# Designing an antibody Fv against a bacterial helix-turn-helix regulator

The target was a bacterial helix-turn-helix transcriptional regulator.

Target sequence: MSTFTHPTPDEFDLPQVLYALGDPTRLSIVRKLADCEGLSCGDVCCDTPRSTLTHHLKILRESGLIVTEKQGQTHFNSLRKTDLEKRFPGLLKNVLQQPA

Starting Fv, with heavy (HC) and light (LC) chains each numbered sequentially: VH: QVQLQQSDAELVKPGASVKISCKASGYTNPDLYIHWVKQKPEQGLEWIGYIIIGTGSTKYNEKFKGKATLTADKSSSTAYMQLNSLTSEDSAVYFCKMGRFQYWGQGTTLTVSS VL: DIVMTQSQKFMSTSLGNRVSVTCKASQNVGTRLAWFQQKPGQSPKTLIYSASNRFSGVPDRFTGSGSGTDFTLTINNVQSEDLAEYFCQQEGSYPRTFGGGTKLEIK

This is the structural model for those sequences.
Amino acid sequence: MSTFTHPTPDEFDLPQVLYALGDPTRLSIVRKLADCEGLSCGDVCCDTPRSTLTHHLKILRESGLIVTEKQGQTHFNSLRKTDLEKRFPGLLKNVLQQPA
Amino acid sequence: QVQLQQSDAELVKPGASVKISCKASGYTNPDLYIHWVKQKPEQGLEWIGYIIIGTGSTKYNEKFKGKATLTADKSSSTAYMQLNSLTSEDSAVYFCKMGRFQYWGQGTTLTVSS
Amino acid sequence: DIVMTQSQKFMSTSLGNRVSVTCKASQNVGTRLAWFQQKPGQSPKTLIYSASNRFSGVPDRFTGSGSGTDFTLTINNVQSEDLAEYFCQQEGSYPRTFGGGTKLEIK
Repeated sequence: MSTFTHPTPDEFDLPQVLYALGDPTRLSIVRKLADCEGLSCGDVCCDTPRSTLTHHLKILRESGLIVTEKQGQTHFNSLRKTDLEKRFPGLLKNVLQQPA
Repeated sequence: QVQLQQSDAELVKPGASVKISCKASGYTNPDLYIHWVKQKPEQGLEWIGYIIIGTGSTKYNEKFKGKATLTADKSSSTAYMQLNSLTSEDSAVYFCKMGRFQYWGQGTTLTVSS
Repeated sequence: DIVMTQSQKFMSTSLGNRVSVTCKASQNVGTRLAWFQQKPGQSPKTLIYSASNRFSGVPDRFTGSGSGTDFTLTINNVQSEDLAEYFCQQEGSYPRTFGGGTKLEIK
């Protein structure tokens, strides 16, 4: 079983969250996950090479923006909206409201 | 492993209300979409709406506004659907479904009989 | 609302054959399309998500293809346990909508 390390909400660091969001690919991933709520939720690997995607997902996980959960042989990624809202009220919502 | 467990079948009279539960387990992120779907015998499936367990945020199919009310209890990981002013047209099997993990509950049969 | 059409309500085949179940969306849904299997008296089970991704535990004989408006579920080497109804669902727009279903019969 693959185990990912995720920070607790108290460990979220604002500069680290902003760094994670400050990349076009990672911002695209976050926007996809924000709109993902159906059967395709957690599938983010579209046009991005797998090795690059793994790197971006690691940065997002370590910042607290996403959590990765294993179900069977599939890893599902999702935004930690509740945790981020609790730690940084309004931050994620305001970022996602901006034009691409 | 994720699981969805729905409450037992209900037999109710027209005009009554019913509250169907859907308990989710095996997930970590509380920002989990729980969708509700109606299936009548020999008919298709209709999407009712969703609720996000962690936030209580909802979205409804316009056809079901006023008929269905979705709520959640984050501490028990349980989503609820209340159906009001029941008629025979509400007799159906109702499913909950996890959006992120592609799992369906076992279904709850509602029979509205005079 | 996006209308999902499964033009064949019934299909009949023999063991070992290949069948294709089609699903057409009235508007472009990209790859946001899932396939479900429902056996009599049971809840639906997810076969395919994102148009072509097989869900965990689903046999290799099930494949999904298509994007945009035209989608196909292909069942190779049909087995007796594949007797079921097959539905598509789009997740590209709200409200979520389902196809009318295709019942597969095994001779």

Every structure and binding outcome here is a prediction, with no measured affinities behind it.

1. HC G99->R + LC A34->Y changed a CDR-H3 glycine that grazed target E37, G38 and L39, and a CDR-L1 alanine that packed against L39. The calculation strongly disfavored the pair. No reliable binding pose emerged. Either large side chain may have crowded this target loop.

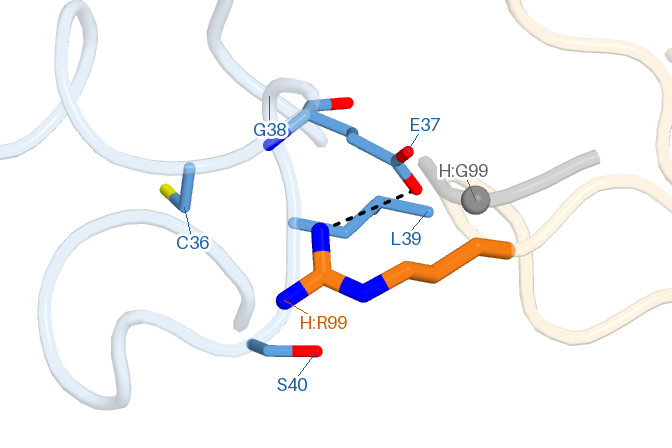
HC G99->R beside target residues C36 to S40, with the old side chain gray, the new one orange and the target blue. Dashes in these pictures mark polar contacts in a single prediction; only those that persist from model to model count as bonds in the text.

2. In HC R100->I + LC E91->S, the CDR-H3 arginine had contacted target C41, F76 and S78 and formed a salt bridge with E69. The CDR-L3 glutamate had touched target G38 and L39 and hydrogen-bonded to the L39 and S40 backbone. This design ranked far lower. Its pose was uncertain, and neither change could be singled out.

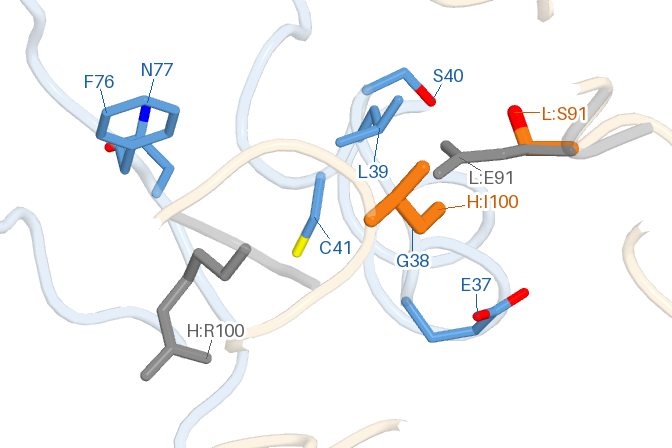
HC R100->I + LC E91->S, overlaid on the template's pose, with target E37 to C41, F76 and N77.

3. HC Y33->E replaced a CDR-H1 ring resting on target E37. Predicted binding was much weaker. The model could not place the Fv confidently, plausibly because a packing surface had become a negative charge beside another one.

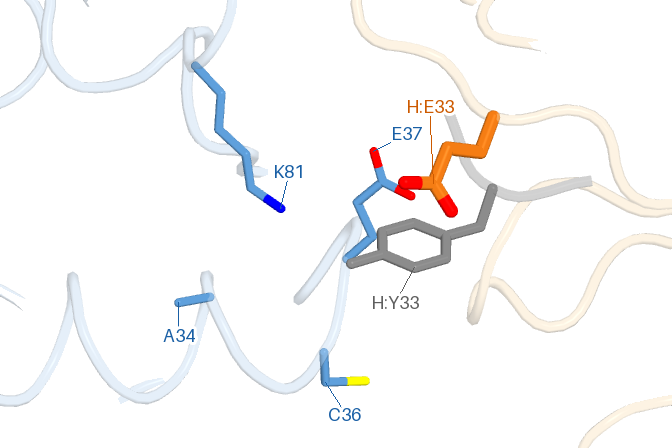
HC Y33->E with target A34, C36, E37 and K81.

4. HC T55->L altered a CDR-H2 residue that only brushed target T82. The calculation favored it, and it became the template. The pose shifted, with leucine lying against target K81, T82 and E85, while HC R100 gained a hydrogen bond to S78 and HC F101 left E69. The longer, nonpolar side chain probably reached more of the helix surface.

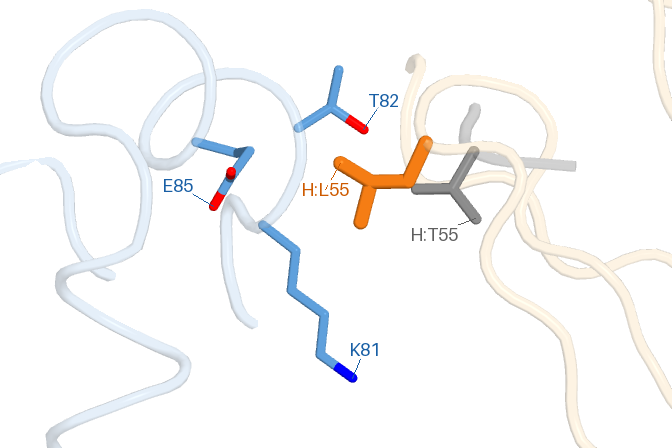
HC T55->L with target K81, T82 and E85.

5. HC I52->T + LC F55->Y changed two marginal contacts, from CDR-H2 to target K81 and from CDR-L2 to target Q71. The design ranked lower than the template. Tyrosine packed against Q71, but threonine found no stable partner. The pose moved, and CDR-H1 lost hydrogen bonds to target E69 and packing on R80, which may have outweighed the gain.

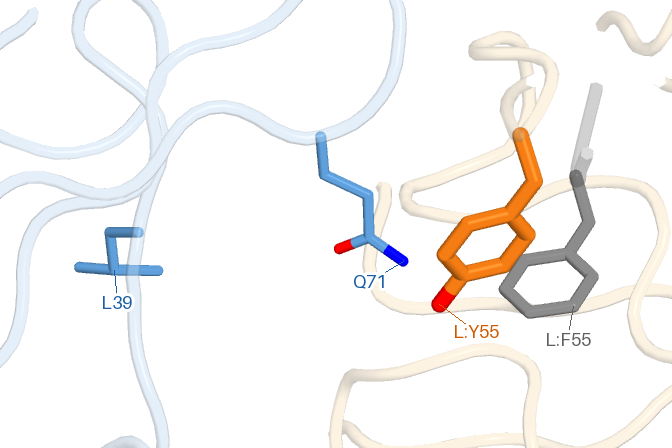
LC F55->Y with target L39 and Q71.

6. HC L55->I swapped the leucine covering target K81, T82 and E85 for its isomer. This was predicted to be harmful. Isoleucine touched only T82. Like threonine, it branches next to the backbone, so shape seemed to matter here as well as hydrophobicity.

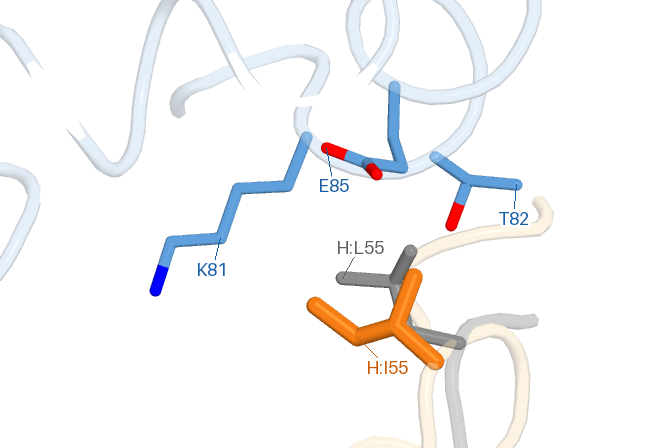
HC L55->I with target K81, T82 and E85.

7. LC R32->S shortened a CDR-L1 side chain that skimmed target D43. The ranking hardly moved, and the template stayed. Serine hydrogen-bonded to target K32 and the C41 backbone, but other contacts came and went, including a lost bond from HC N29 to E69. Gains and losses apparently balanced.

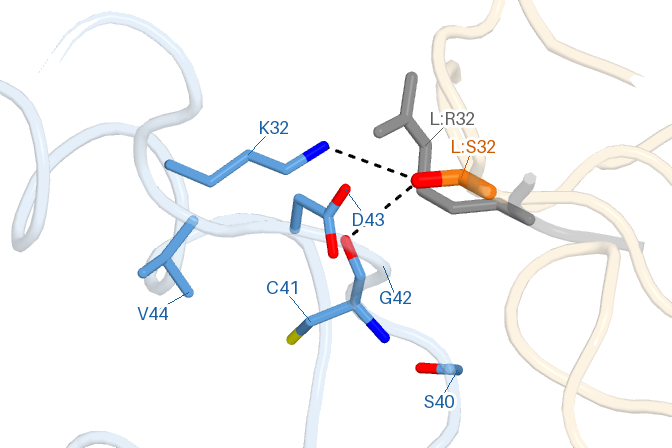
LC R32->S with target K32 and S40 to V44.

8. HC N29->K replaced a CDR-H1 asparagine hydrogen-bonded to target E69. The change was predicted to be harmless, but was not kept. Lysine formed a salt bridge with E69, while HC Y27 lost its own bond to that residue. The new charge pair may simply have substituted for existing polar contacts.

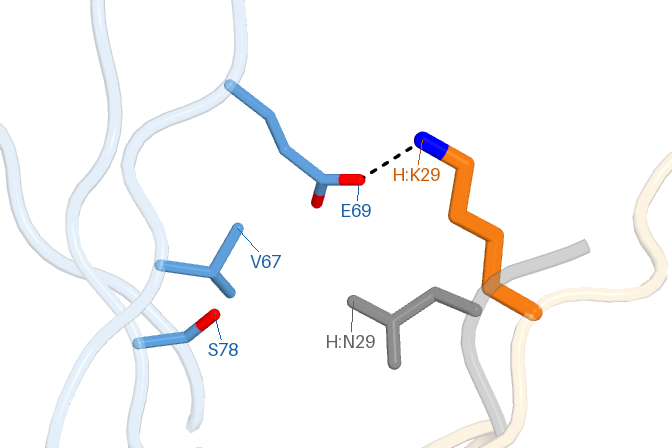
HC N29->K with target V67, E69 and S78.

9. HC G54->S + HC G99->N added side chains to glycines in CDR-H2 and CDR-H3 that lightly touched target T82 and E37, respectively. Predicted binding was about the same, leaving the template in place. Each new residue hydrogen-bonded to its neighbor on the target. Losses elsewhere, including the salt bridge from LC R96 to E37, probably offset this.

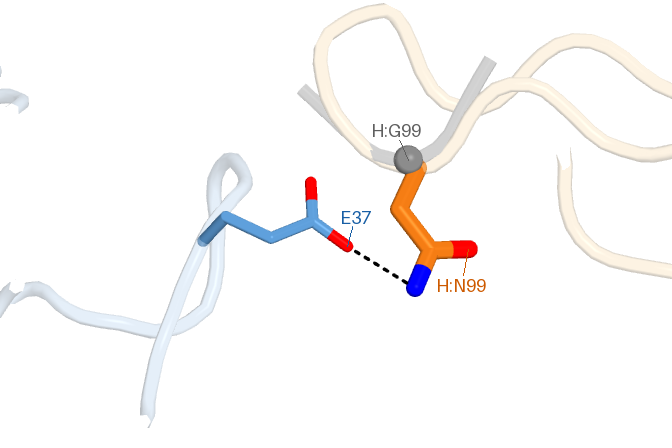
HC G99->N with target E37.

10. LC E91->N changed a CDR-L3 glutamate that had no persistent target contact in the current template. The calculation disfavored it. Asparagine made none either, and HC F101 regained packing on target E69, so the contacts did not explain the drop.

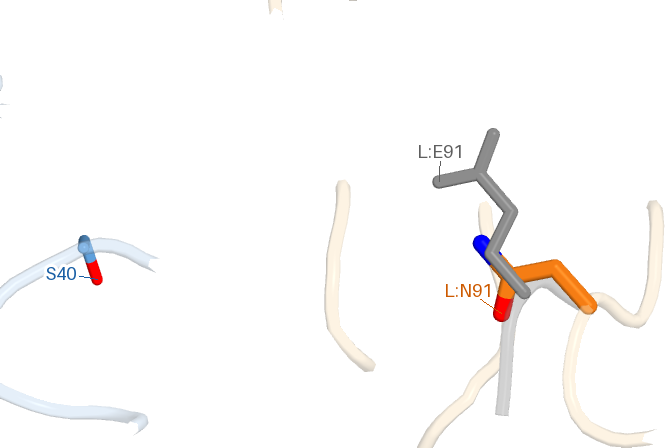
LC E91->N with target S40.

11. LC S52->K + LC Y94->R paired a CDR-L2 serine lacking steady target contact with a CDR-L3 tyrosine at the fringe of target D35 and E37. This design was predicted to bind more tightly and became the template. Arginine formed a salt bridge with E37, and HC Y50 replaced HC H35 in bonding to that side chain. Lysine stayed unengaged. A positive charge suited the acidic loop, although the two changes were never tested separately.

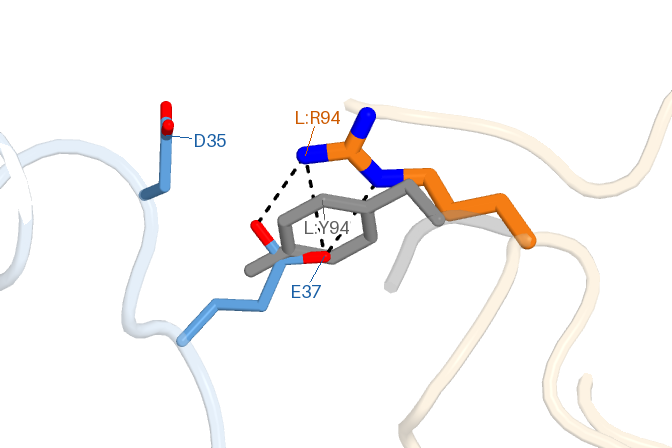
LC Y94->R with target D35 and E37.

12. HC R100->P + LC R96->Y removed two arginines. The first had packed against target G38, C41 and S78 and hydrogen-bonded to S78, while the second, in CDR-L3, had formed a salt bridge with E37. The design ranked higher, and both changes were carried forward. The backbone at HC P100 hydrogen-bonded to target S40. Tyrosine bonded to E37 and packed against L39, which HC H35 now also touched. Proline may have steadied CDR-H3 while the ring helped enclose L39, but their shares were unknown.

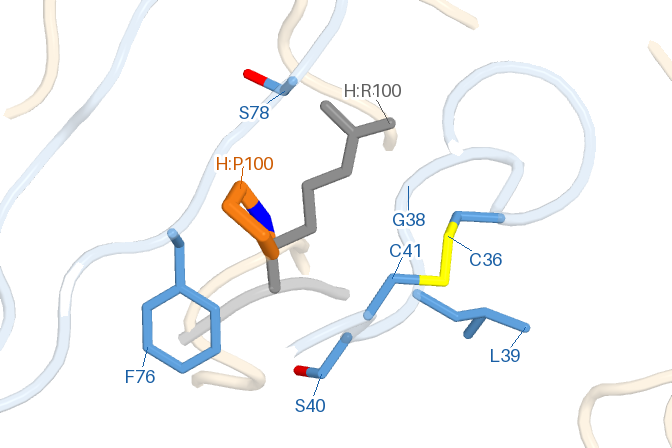
HC R100->P with target C36, G38 to C41, F76 and S78.

13. LC S50->T added a methyl group to a CDR-L2 residue loosely touching target S40, C41 and D43. The calculation was essentially indifferent, so the template stood. Threonine packed against target G42 and D43 and bonded to the G42 backbone, and CDR-L1 also gained contacts. Why these brought no advantage was unclear.

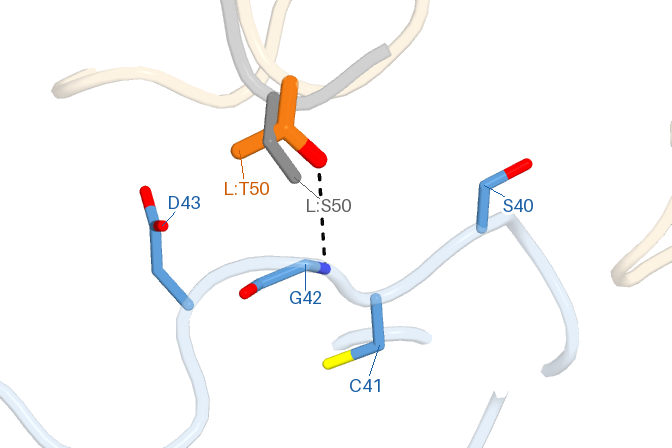
LC S50->T with target S40, C41, G42 and D43.

14. HC Y27->I + HC H35->F changed two CDR-H1 residues. Tyrosine had packed against and hydrogen-bonded to target E69, while histidine had bonded to the E37 backbone and touched L39. The pair was predicted to be very harmful. Isoleucine scarcely reached E69, and phenylalanine packed against target G38 and L39. Neither side chain could hydrogen-bond, a likely cost, though designs 8 and 9 had tolerated losing the HC Y27 bond.

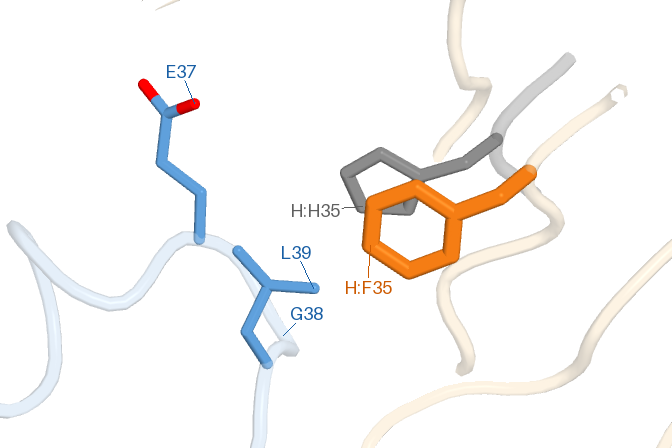
HC H35->F with target E37, G38 and L39.

15. LC F55->M replaced a CDR-L2 ring that by now lay against target S40, Q71 and F76. The design ranked about level with the template and was not adopted. Methionine kept only a faint contact with Q71, suggesting that the ring's packing contributed little.

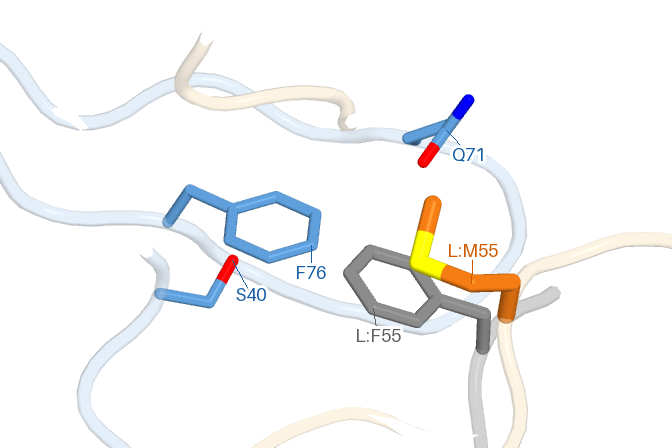
LC F55->M with target S40, Q71 and F76.

16. HC L55->I + LC Y96->R changed the leucine on target K81, T82 and E85 and the tyrosine on E37 and L39. The Fv was predicted to bind more weakly. Isoleucine again reached only T82. Arginine formed a salt bridge with E37 and bonded to the target D35 backbone, but lost L39, and HC Y50 lost its bond to E37. Since isoleucine alone had been disfavored, the arginine's effect remained uncertain.

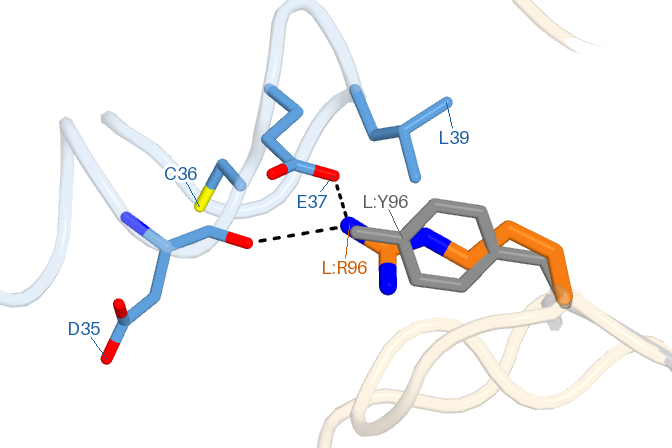
LC Y96->R with target D35, C36, E37 and L39.

Design 12 was the best overall, ranking far above the start with a confidently predicted interface. It carried HC T55->L + HC R100->P + LC S52->K + LC Y94->R + LC R96->Y.

Final sequence: VH: QVQLQQSDAELVKPGASVKISCKASGYTNPDLYIHWVKQKPEQGLEWIGYIIIGLGSTKYNEKFKGKATLTADKSSSTAYMQLNSLTSEDSAVYFCKMGPFQYWGQGTTLTVSS VL: DIVMTQSQKFMSTSLGNRVSVTCKASQNVGTRLAWFQQKPGQSPKTLIYSAKNRFSGVPDRFTGSGSGTDFTLTINNVQSEDLAEYFCQQEGSRPYTFGGGTKLEIK

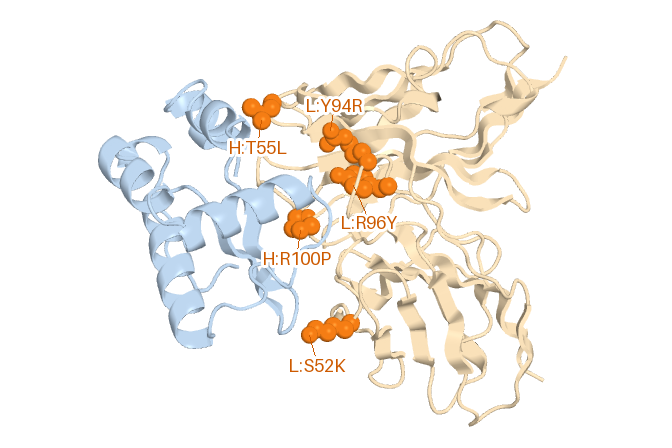
The whole final complex, with the target pale blue, the Fv pale orange and side chains that differ from the start as orange spheres.

The predictions favored a binder that gripped three parts of this target. On the loop from E37 to S40, E37 suited aromatic, hydrogen-bonding and positive partners: HC Y33, HC Y50, LC Y96 and LC R94. HC H35 bonded to the E37 backbone and joined LC Y96 and LC E91 around L39, while the HC P100 backbone and HC Q102 bonded to S40. On the helix carrying K81, T82 and E85, leucine was preferred at HC position 55, alongside hydrogen bonds from HC D31. The strands bearing E69, Q71 and F76 were covered by rings, notably HC Y27 and HC F101.

The predictions argued against a negative charge at HC 33, threonine or isoleucine at HC 55, and asparagine at LC 91. They also disfavored adding bulk at HC 99 and LC 34 together, or making HC 27 and HC 35 both nonpolar. Extra hydrogen bonds and salt bridges often brought no predicted gain, particularly when they displaced existing ones.